# Side-chain changes in a minibinder designed against FlaF

A lone tyrosine provided the only aromatic ring in a largely helical site on the flagellar biosynthesis regulatory protein FlaF from Magnetospirillum. A 66-residue minibinder was mutated against this target, with each candidate built on the best design so far, called the baseline. All structures and outcomes were computed predictions, not measurements.

Target sequence: MTVNAYDQTQRDMSTGRAVEARALSRCAIALNDAMTSKEPEALYDAVSLNYRLWLLFYSEIEKNQVDLPPQIRNNVIALASYVVSSAPRAFSGETKVLETLININRNIAAGLMETPPGAAKAAPATQPGEQVPFQSTMA

Starting binder: MTRKEELIEELKKLNKKKNKLISEVEELKEKYGDDIKELIEEKEDLIAEKYVKGSKIIGAYFKELN

Co-folded model of the target and the binder:
Amino acid sequence: MTVNAYDQTQRDMSTGRAVEARALSRCAIALNDAMTSKEPEALYDAVSLNYRLWLLFYSEIEKNQVDLPPQIRNNVIALASYVVSSAPRAFSGETKVLETLININRNIAAGLMETPPGAAKAAPATQPGEQVPFQSTMA
Amino acid sequence: MTRKEELIEELKKLNKKKNKLISEVEELKEKYGDDIKELIEEKEDLIAEKYVKGSKIIGAYFKELN
Repeated sequence: MTVNAYDQTQRDMSTGRAVEARALSRCAIALNDAMTSKEPEALYDAVSLNYRLWLLFYSEIEKNQVDLPPQIRNNVIALASYVVSSAPRAFSGETKVLETLININRNIAAGLMETPPGAAKAAPATQPGEQVPFQSTMA
Repeated sequence: MTRKEELIEELKKLNKKKNKLISEVEELKEKYGDDIKELIEEKEDLIAEKYVKGSKIIGAYFKELN
């Protein structure tokens, strides 16, 4: 029963990688929304969600018997470590850190999905012409 | 050389550069902390860029598993 788009969609959705890719993309959207609004509660929620997601990935790698080379496993662990160590700067709304987290999530999600990550196009990047003084910037 | 092996070699090279930067930042923080804060932040930004690049290589590796 190799039917059309329905069968392909089910195949993509039935893999654990598609589930993980979707979670990473949702976190990237939440991080981007929080970065744009700069509301402390939105930052807290998005950064915390991403933090917990990466801890789950770390735990799954430790428990999982998937055949991954040490270089790949160690680098995923290093990404999780970056997410943890950068969290204070992310909670404070530092744009460069938030953009880094968003990019990491999108890059991993793209690799876990068979199709390109076109749904992430709407995220606004920090524009180069913006001066970022600390306070009261009309930003 | 297979694509997987090529990606692993790229990760190894990237990690050497990243680890060197991390070590430099740790030494600078220990010796001069307050006096070179801007330089430390610039090097940390370079380190973050390497994490992003690494995530792209890891993503490419995962795509090869499909």

In the starting model, binder helix 1 set Ile8, Leu11, Lys12 and Asn15 along the target's Pro69, Gln71 and Asn75. Helix 2 supplied the rest of the interface, from the salt bridges of Glu44 and Asp45 to a largely nonpolar face running from Tyr51 to Leu65.

## Asp45→Tyr/Leu65→Trp

With Asp45→Tyr/Leu65→Trp in place, predicted binding fell sharply. In binder helix 2, Asp45 had formed a salt bridge with target Lys96, while Leu65 had rested against target Arg17. The candidate could not be placed reliably, so lost charge pairing and added bulk were only plausible explanations. The starting design remained the baseline.

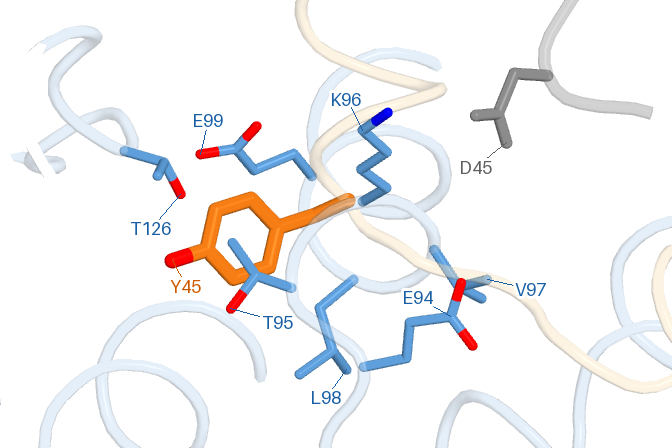
Asp45→Tyr overlaid on the earlier pose, with the old side chain gray, the new one orange, and target residues including Glu94, Lys96 and Glu99 blue. These views use one predicted model apiece and draw its polar contacts as dashes; the description keeps to bonds found in a majority of the models.

## Val52→Arg/Tyr61→Arg

The Val52→Arg/Tyr61→Arg candidate was predicted to bind far more loosely than the baseline and was discarded. Binder Val52 had lain against target Thr100 and Asn103, and binder Tyr61 had covered target Pro69 and Ile72. Long, charged arginines may have suited these close contacts poorly, although no dependable pose emerged to show it.

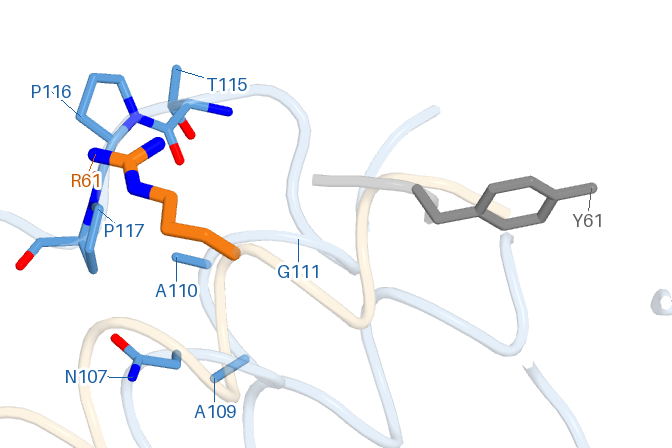
Tyr61→Arg overlaid on the earlier pose, with target residues including Asn107, Ala110 and Gly111.

## Ser55→Arg/Lys63→Asn

What Ser55→Arg/Lys63→Asn did to predicted binding was reduce it greatly. Binder Ser55 had nestled among target Leu79, Ile104 and Ile108 while hydrogen-bonding to Asn107, and binder Lys63 had shared a backbone hydrogen bond with target Gly111. The new arrangement was uncertain, but arginine probably needed more room than serine's niche offered. Neither mutation was kept.

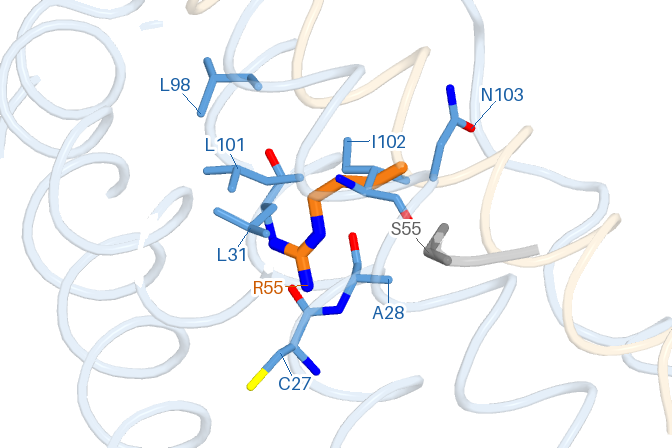
Ser55→Arg overlaid on the earlier pose, with target residues including Leu101, Ile102 and Asn103.

## Ala60→Glu/Tyr61→Phe

Introducing Ala60→Glu/Tyr61→Phe gave an improvement in predicted binding, and both mutations entered the baseline. Binder Phe61 covered target Pro69 and Ile72 as tyrosine had, suggesting that a ring without a hydroxyl sufficed on this nonpolar patch. Its helix 2 neighbor, position 60, had no lasting target contact before or after. The contacts did not reveal which mutation helped.

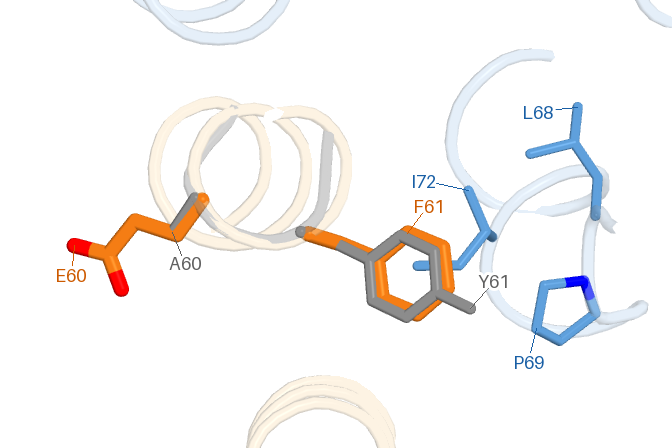
Ala60→Glu and Tyr61→Phe, with target Leu68, Pro69 and Ile72.

## Lys56→Leu/Leu65→His

With Lys56→Leu/Leu65→His in place, modelled binding dropped steeply, and the baseline stood. Binder Leu56 still met target Asn107, but His65 lost leucine's contact with target Arg17. Nearby, binder Phe62 parted from target Ile108, and binder Lys63 lost both its packing and its backbone hydrogen bond with target Gly111. The pair appeared to loosen the end of helix 2.

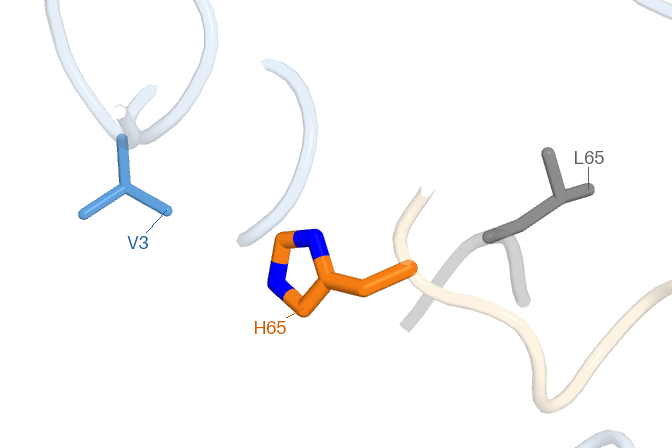
Leu65→His, with the old binder overlaid on the new pose and target Val3 drawn.

## Lys18→Tyr/Phe61→Tyr

Lys18→Tyr/Phe61→Tyr was predicted to bind more tightly than the baseline and replaced it. In binder helix 1, Lys18 had grazed target Asn75 and Ala78, whereas Tyr18 found no consistent partner. The restored Tyr61 stayed on target Pro69 and Ile72.

Elsewhere, binder Glu41 gained a salt bridge to target Arg89 while approaching the like-charged target Glu94, and binder Phe62 lost touch with target Ile108. The new bridge may have helped, but neither mutation could be credited alone.

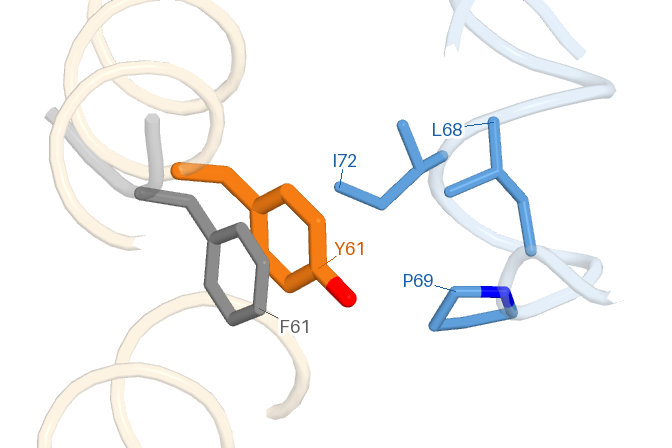
Phe61→Tyr, with the old binder overlaid on the new pose beside target Leu68, Pro69 and Ile72.

## Tyr51→Met

The effect of Tyr51→Met was a large reduction in predicted binding, and it was rejected. Binder Tyr51 had leaned on target Leu79 and Tyr82, and methionine reached both, along with Ala78. Binder Tyr18 also met target Ala78, and binder Asp45 paired with target Lys96. However, binder Asn15 lost its hydrogen bond to target Asn75, and binder Glu41 its bridge to target Arg89. Exchanging a rigid ring for a flexible chain may have shifted how this particular baseline sat.

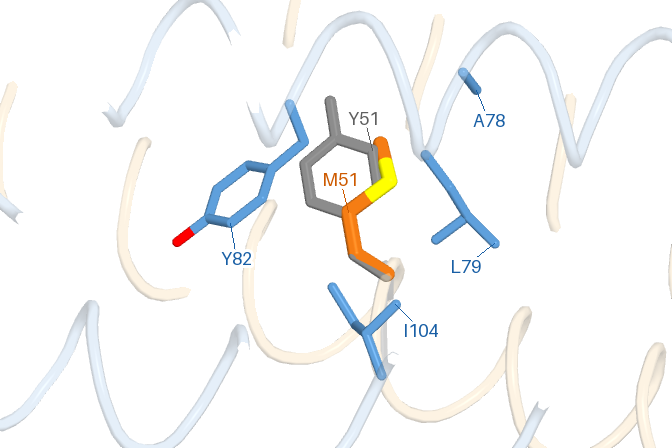
Tyr51→Met, with target Ala78, Leu79, Tyr82 and Ile104.

## Glu44→Arg/Lys56→Arg

Introducing Glu44→Arg/Lys56→Arg brought a steep decline in computed binding, so neither was retained. Binder Glu44 had formed a salt bridge with target Arg89. Arginine put a positive charge beside it instead, and the bridge from binder Glu41 also disappeared. Since binder position 56 only brushed target Asn107 in either form, repulsion at position 44 seemed the likelier cause.

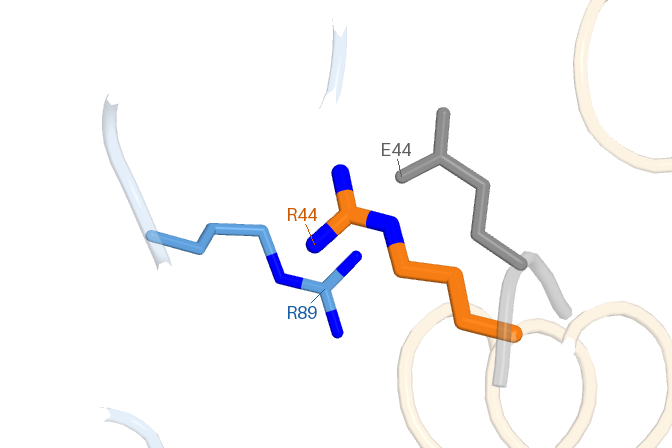
Glu44→Arg, with target Arg89.

## Ile8→Ala/Lys63→Glu

With Ile8→Ala/Lys63→Glu in place, expected binding fell far below the baseline, which was kept. Binder Ile8 had fitted against target Pro69, Gln71 and Ile72, and binder Lys63 against target Ala110 and Gly111. Alanine removed nonpolar surface, and glutamate may have been repelled by target Glu114. Without a trustworthy pose, both ideas remained conjecture.

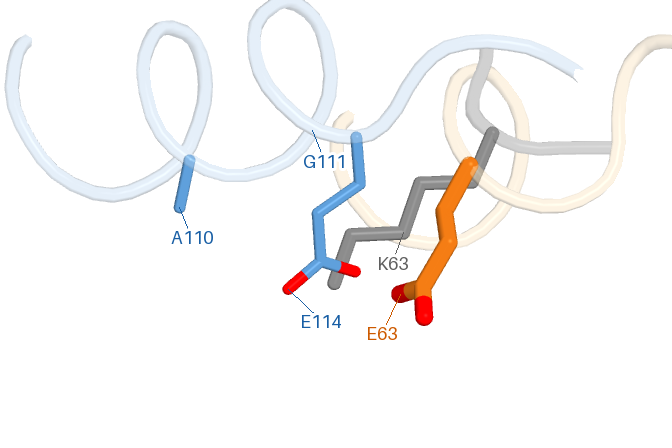
Lys63→Glu, with target Ala110, Gly111 and Glu114.

## Asn19→Asp

The Asn19→Asp candidate was predicted to bind more tightly and became the baseline. Neither residue at this helix 1 position held a contact with FlaF. The gain belonged to this single mutation, but the contacts did not explain it. An indirect effect of the added negative charge was one possibility.

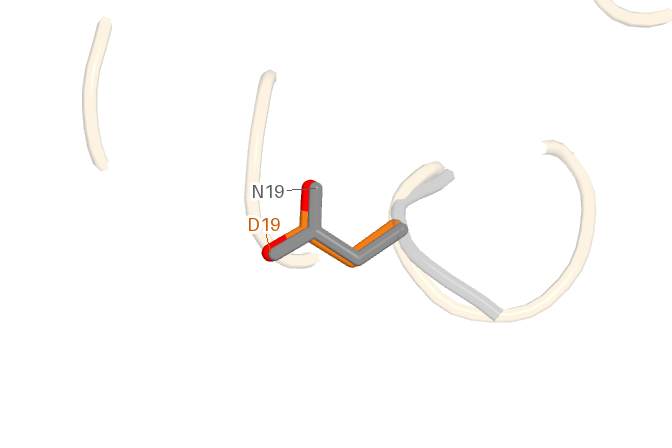
Asn19→Asp, with no target residue close enough to be drawn.

## Glu41→Trp/Ser55→Glu

What Glu41→Trp/Ser55→Glu did to modelled binding was weaken it severely, and the pair was dropped. Tryptophan could not reproduce the salt bridge from binder Glu41 to target Arg89. Glutamate, meanwhile, brought a charge where binder Ser55 had sat among target Leu79, Ile104 and Ile108, and burying charge is generally costly. Either could have contributed, as the model settled on no convincing placement.

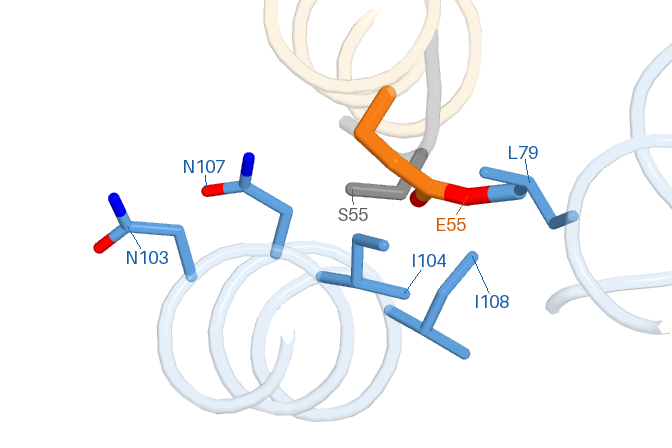
Ser55→Glu, with target Leu79, Asn103, Ile104, Asn107 and Ile108.

## Glu44→Gln/Tyr51→Met

Introducing Glu44→Gln/Tyr51→Met produced a large decline in predicted binding, leaving the baseline unchanged. Binder Gln44 only skimmed target Arg89, where glutamate had made a salt bridge, while Met51 retained the contacts with target Ala78, Leu79 and Tyr82. Binder Asp45 switched its bridge from target Arg89 to Lys96, and binder Ile47 reached target Tyr82. Methionine had already fared poorly alone, so the loss could not be pinned on glutamine.

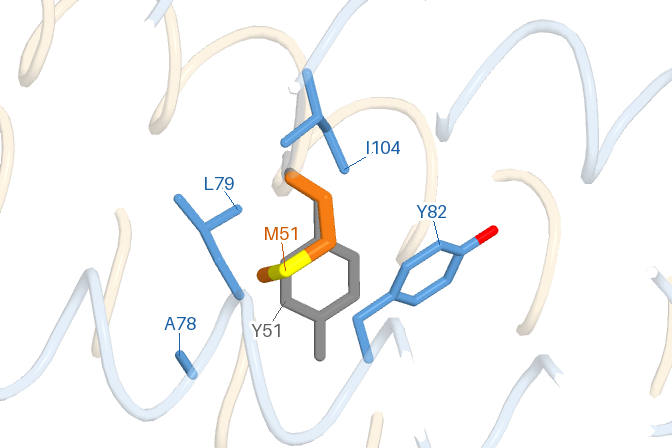
Tyr51→Met in the double mutant, with target Ala78, Leu79, Tyr82 and Ile104.

## Lys63→His/Asn66→Tyr

With Lys63→His/Asn66→Tyr in place, predicted binding stayed about level. Binder His63 kept lysine's contact with target Gly111 and added a backbone hydrogen bond to it. At the binder's tail, Tyr66 traded asparagine's hydrogen bond to target Arg17 for glancing contacts with Arg17 and Glu114, while the backbone of binder Phe62 bonded to that arginine. Gains and losses may have cancelled, and the pair was not carried forward.

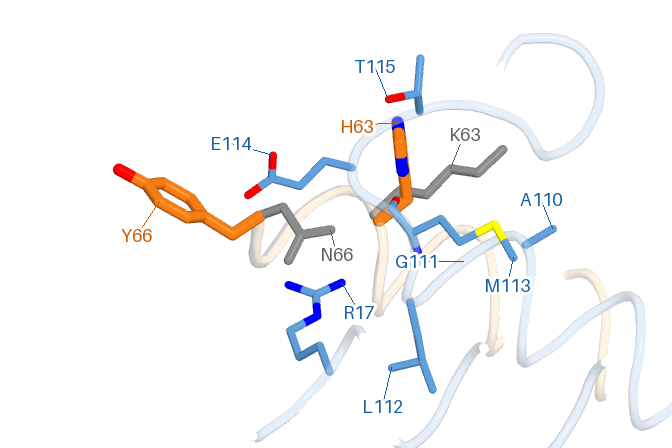
Lys63→His and Asn66→Tyr, with target residues including Arg17, Gly111 and Glu114.

## Leu21→Lys/Glu44→Asn

Leu21→Lys/Glu44→Asn was computed to bind more tightly than the baseline, and both mutations were adopted. Position 21 in binder helix 1 had no persistent target contact in either form. Binder Asn44 lay against target Arg89 without glutamate's salt bridge, while binder Asp45 paired with target Lys96 and binder Ile47 met target Tyr82. The bridge from position 44 thus appeared dispensable here. The same new contacts had accompanied Glu44→Gln/Tyr51→Met, however, so they did not by themselves explain the gain.

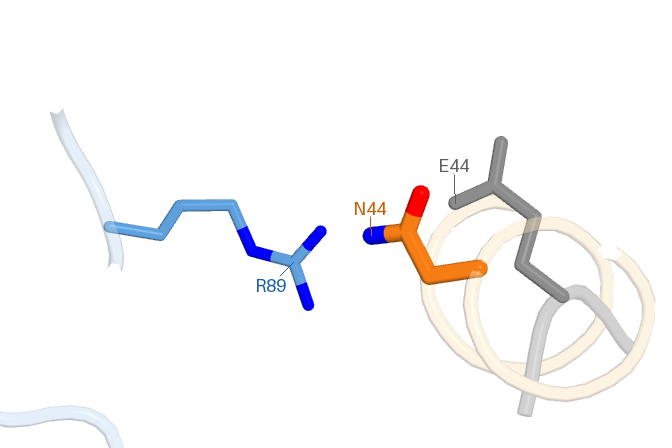
Glu44→Asn, with the old binder overlaid on the new pose beside target Arg89.

## Ser55→Leu/Phe62→Leu

The effect of Ser55→Leu/Phe62→Leu was to cut predicted binding sharply, and the baseline held. Binder Phe62 had occupied a nonpolar patch formed by target Leu68, Ile72, Ile108, Gly111 and Leu112, which leucine would probably fill less fully. At binder position 55, leucine added bulk and removed the hydroxyl available to target Asn107. No reliable complex was obtained to separate these effects.

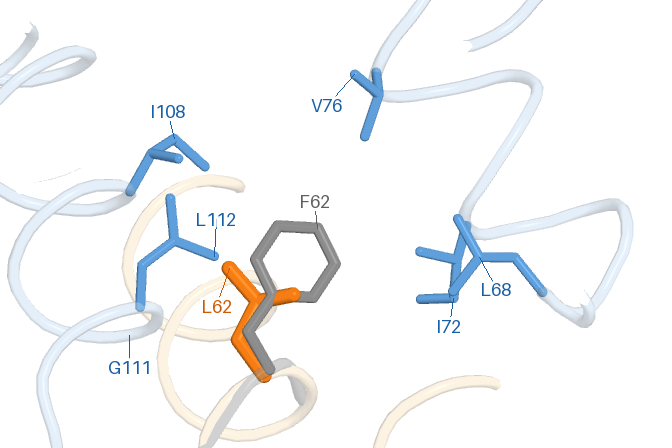
Phe62→Leu overlaid on the earlier pose, with target residues including Leu68, Ile72, Ile108 and Leu112.

## Val52→Trp/Ser55→Leu

Introducing Val52→Trp/Ser55→Leu led to a major decline in expected binding, and it was set aside. Binder Val52 and Ser55, about one helical turn apart, had both hydrogen-bonded to target Asn107, the valine contact involving backbone. Enlarging both may have held helix 2 away from FlaF, though the candidate's position was unresolved.

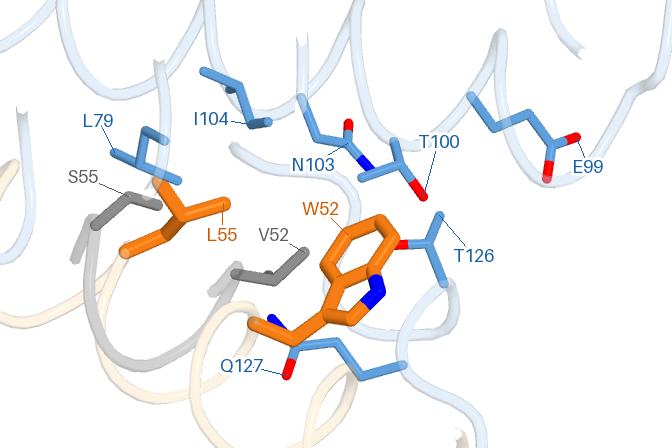
Val52→Trp and Ser55→Leu, with target residues including Leu79, Thr100, Asn103 and Ile104.

## Ile8→Val/Glu42→Val

With Ile8→Val/Glu42→Val in place, computed binding held roughly steady, and the baseline was retained. Binder Val8 preserved isoleucine's contacts with target Pro69, Gln71 and Ile72, and binder Leu11 gained contact with target Ile72. Position 42 in helix 2 had no regular partner either way. A smaller branched side chain therefore seemed adequate at position 8.

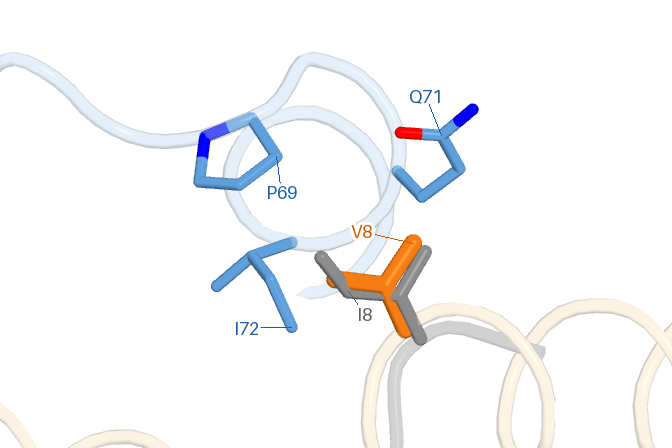
Ile8→Val, with target Pro69, Gln71 and Ile72.

## Asp45→Glu/Tyr51→Met

Asp45→Glu/Tyr51→Met was predicted to bind on par with the baseline and was not adopted. Binder Glu45 reduced aspartate's salt bridge with target Lys96 to a faint contact. Binder Met51 kept target Ala78, Leu79 and Tyr82 and added Ile104, while binder Leu11 and Ile58 reached target Ile72 and Leu79, respectively. This extra packing may have compensated, suggesting that methionine's earlier cost depended on the surrounding sequence.

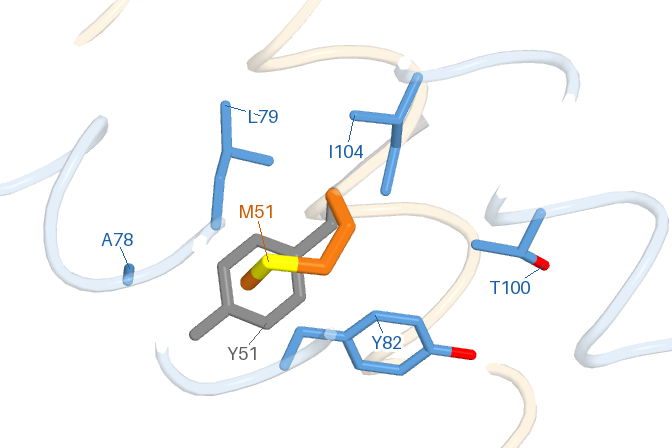
Tyr51→Met, with target Ala78, Leu79, Tyr82, Thr100 and Ile104.

## Glu42→Ile

What Glu42→Ile did to predicted binding was essentially nothing, so the baseline stayed. Neither side chain engaged FlaF consistently, although binder Ile58 gained contact with target Leu79. As with valine, the result suggested that position 42 mattered little to the interface.

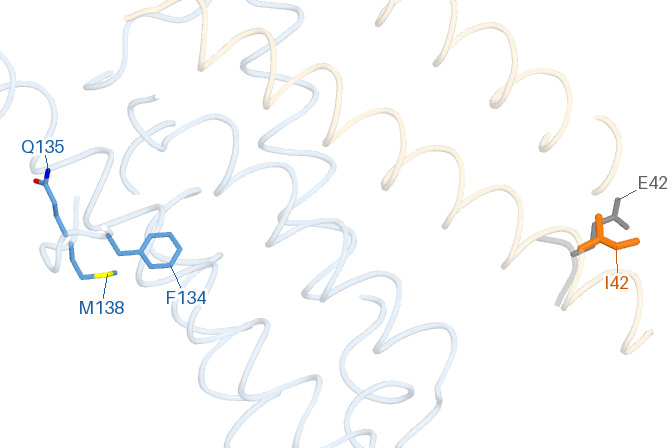
Glu42→Ile, with target Phe134, Gln135 and Met138.

## The final design

The best design was the baseline established by Leu21→Lys/Glu44→Asn. It carried Lys18→Tyr/Asn19→Asp/Leu21→Lys/Glu44→Asn/Ala60→Glu and was predicted to bind far better than the start, with a confidently modelled interface. Of the mutated residues, only Asn44 touched FlaF consistently, so direct contacts left much of the gain unexplained.

Final binder: MTRKEELIEELKKLNKKYDKKISEVEELKEKYGDDIKELIEEKNDLIAEKYVKGSKIIGEYFKELN

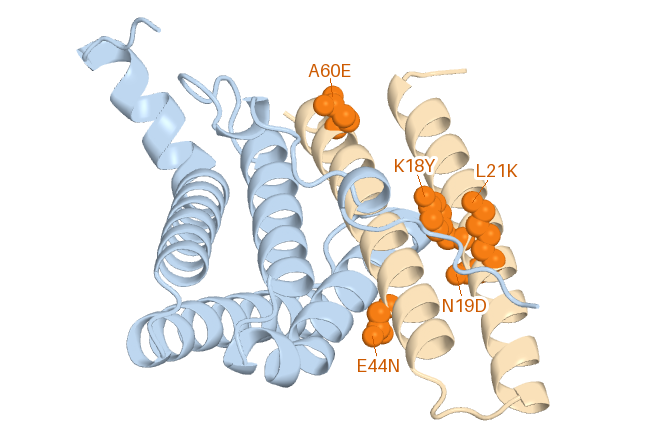
The final complex, with the target pale blue, the binder pale orange and the side chains that differ from the start as orange spheres.

## What FlaF wanted from a binder

The predictions favored a closely seated helix 2, with compact Val52 and Ser55 beside target Asn107 and larger nonpolar residues on either side. Binder Ile47 and Tyr51 met target Tyr82, Ile58 lay on target Val76 and Ile108, and aromatic rings at binder positions 61 and 62 covered the patch around target Ile72. Either tyrosine or phenylalanine served at 61. Helix 1 contributed a branched nonpolar residue at position 8 and a hydrogen bond from Asn15 to target Asn75. Facing target Arg89 and Lys96, the favored design carried neutral Asn44 and acidic Asp45.

The predictions argued most consistently against larger residues at binder position 55, whether charged or nonpolar. They also disfavored bulk at 52, positive charge at 44, alanine at 8, loss of the ring at 61 or 62, and replacement of Leu65, although all these warnings came from paired mutations. Methionine at 51 was tolerated in only one setting, leaving tyrosine the safer predicted choice.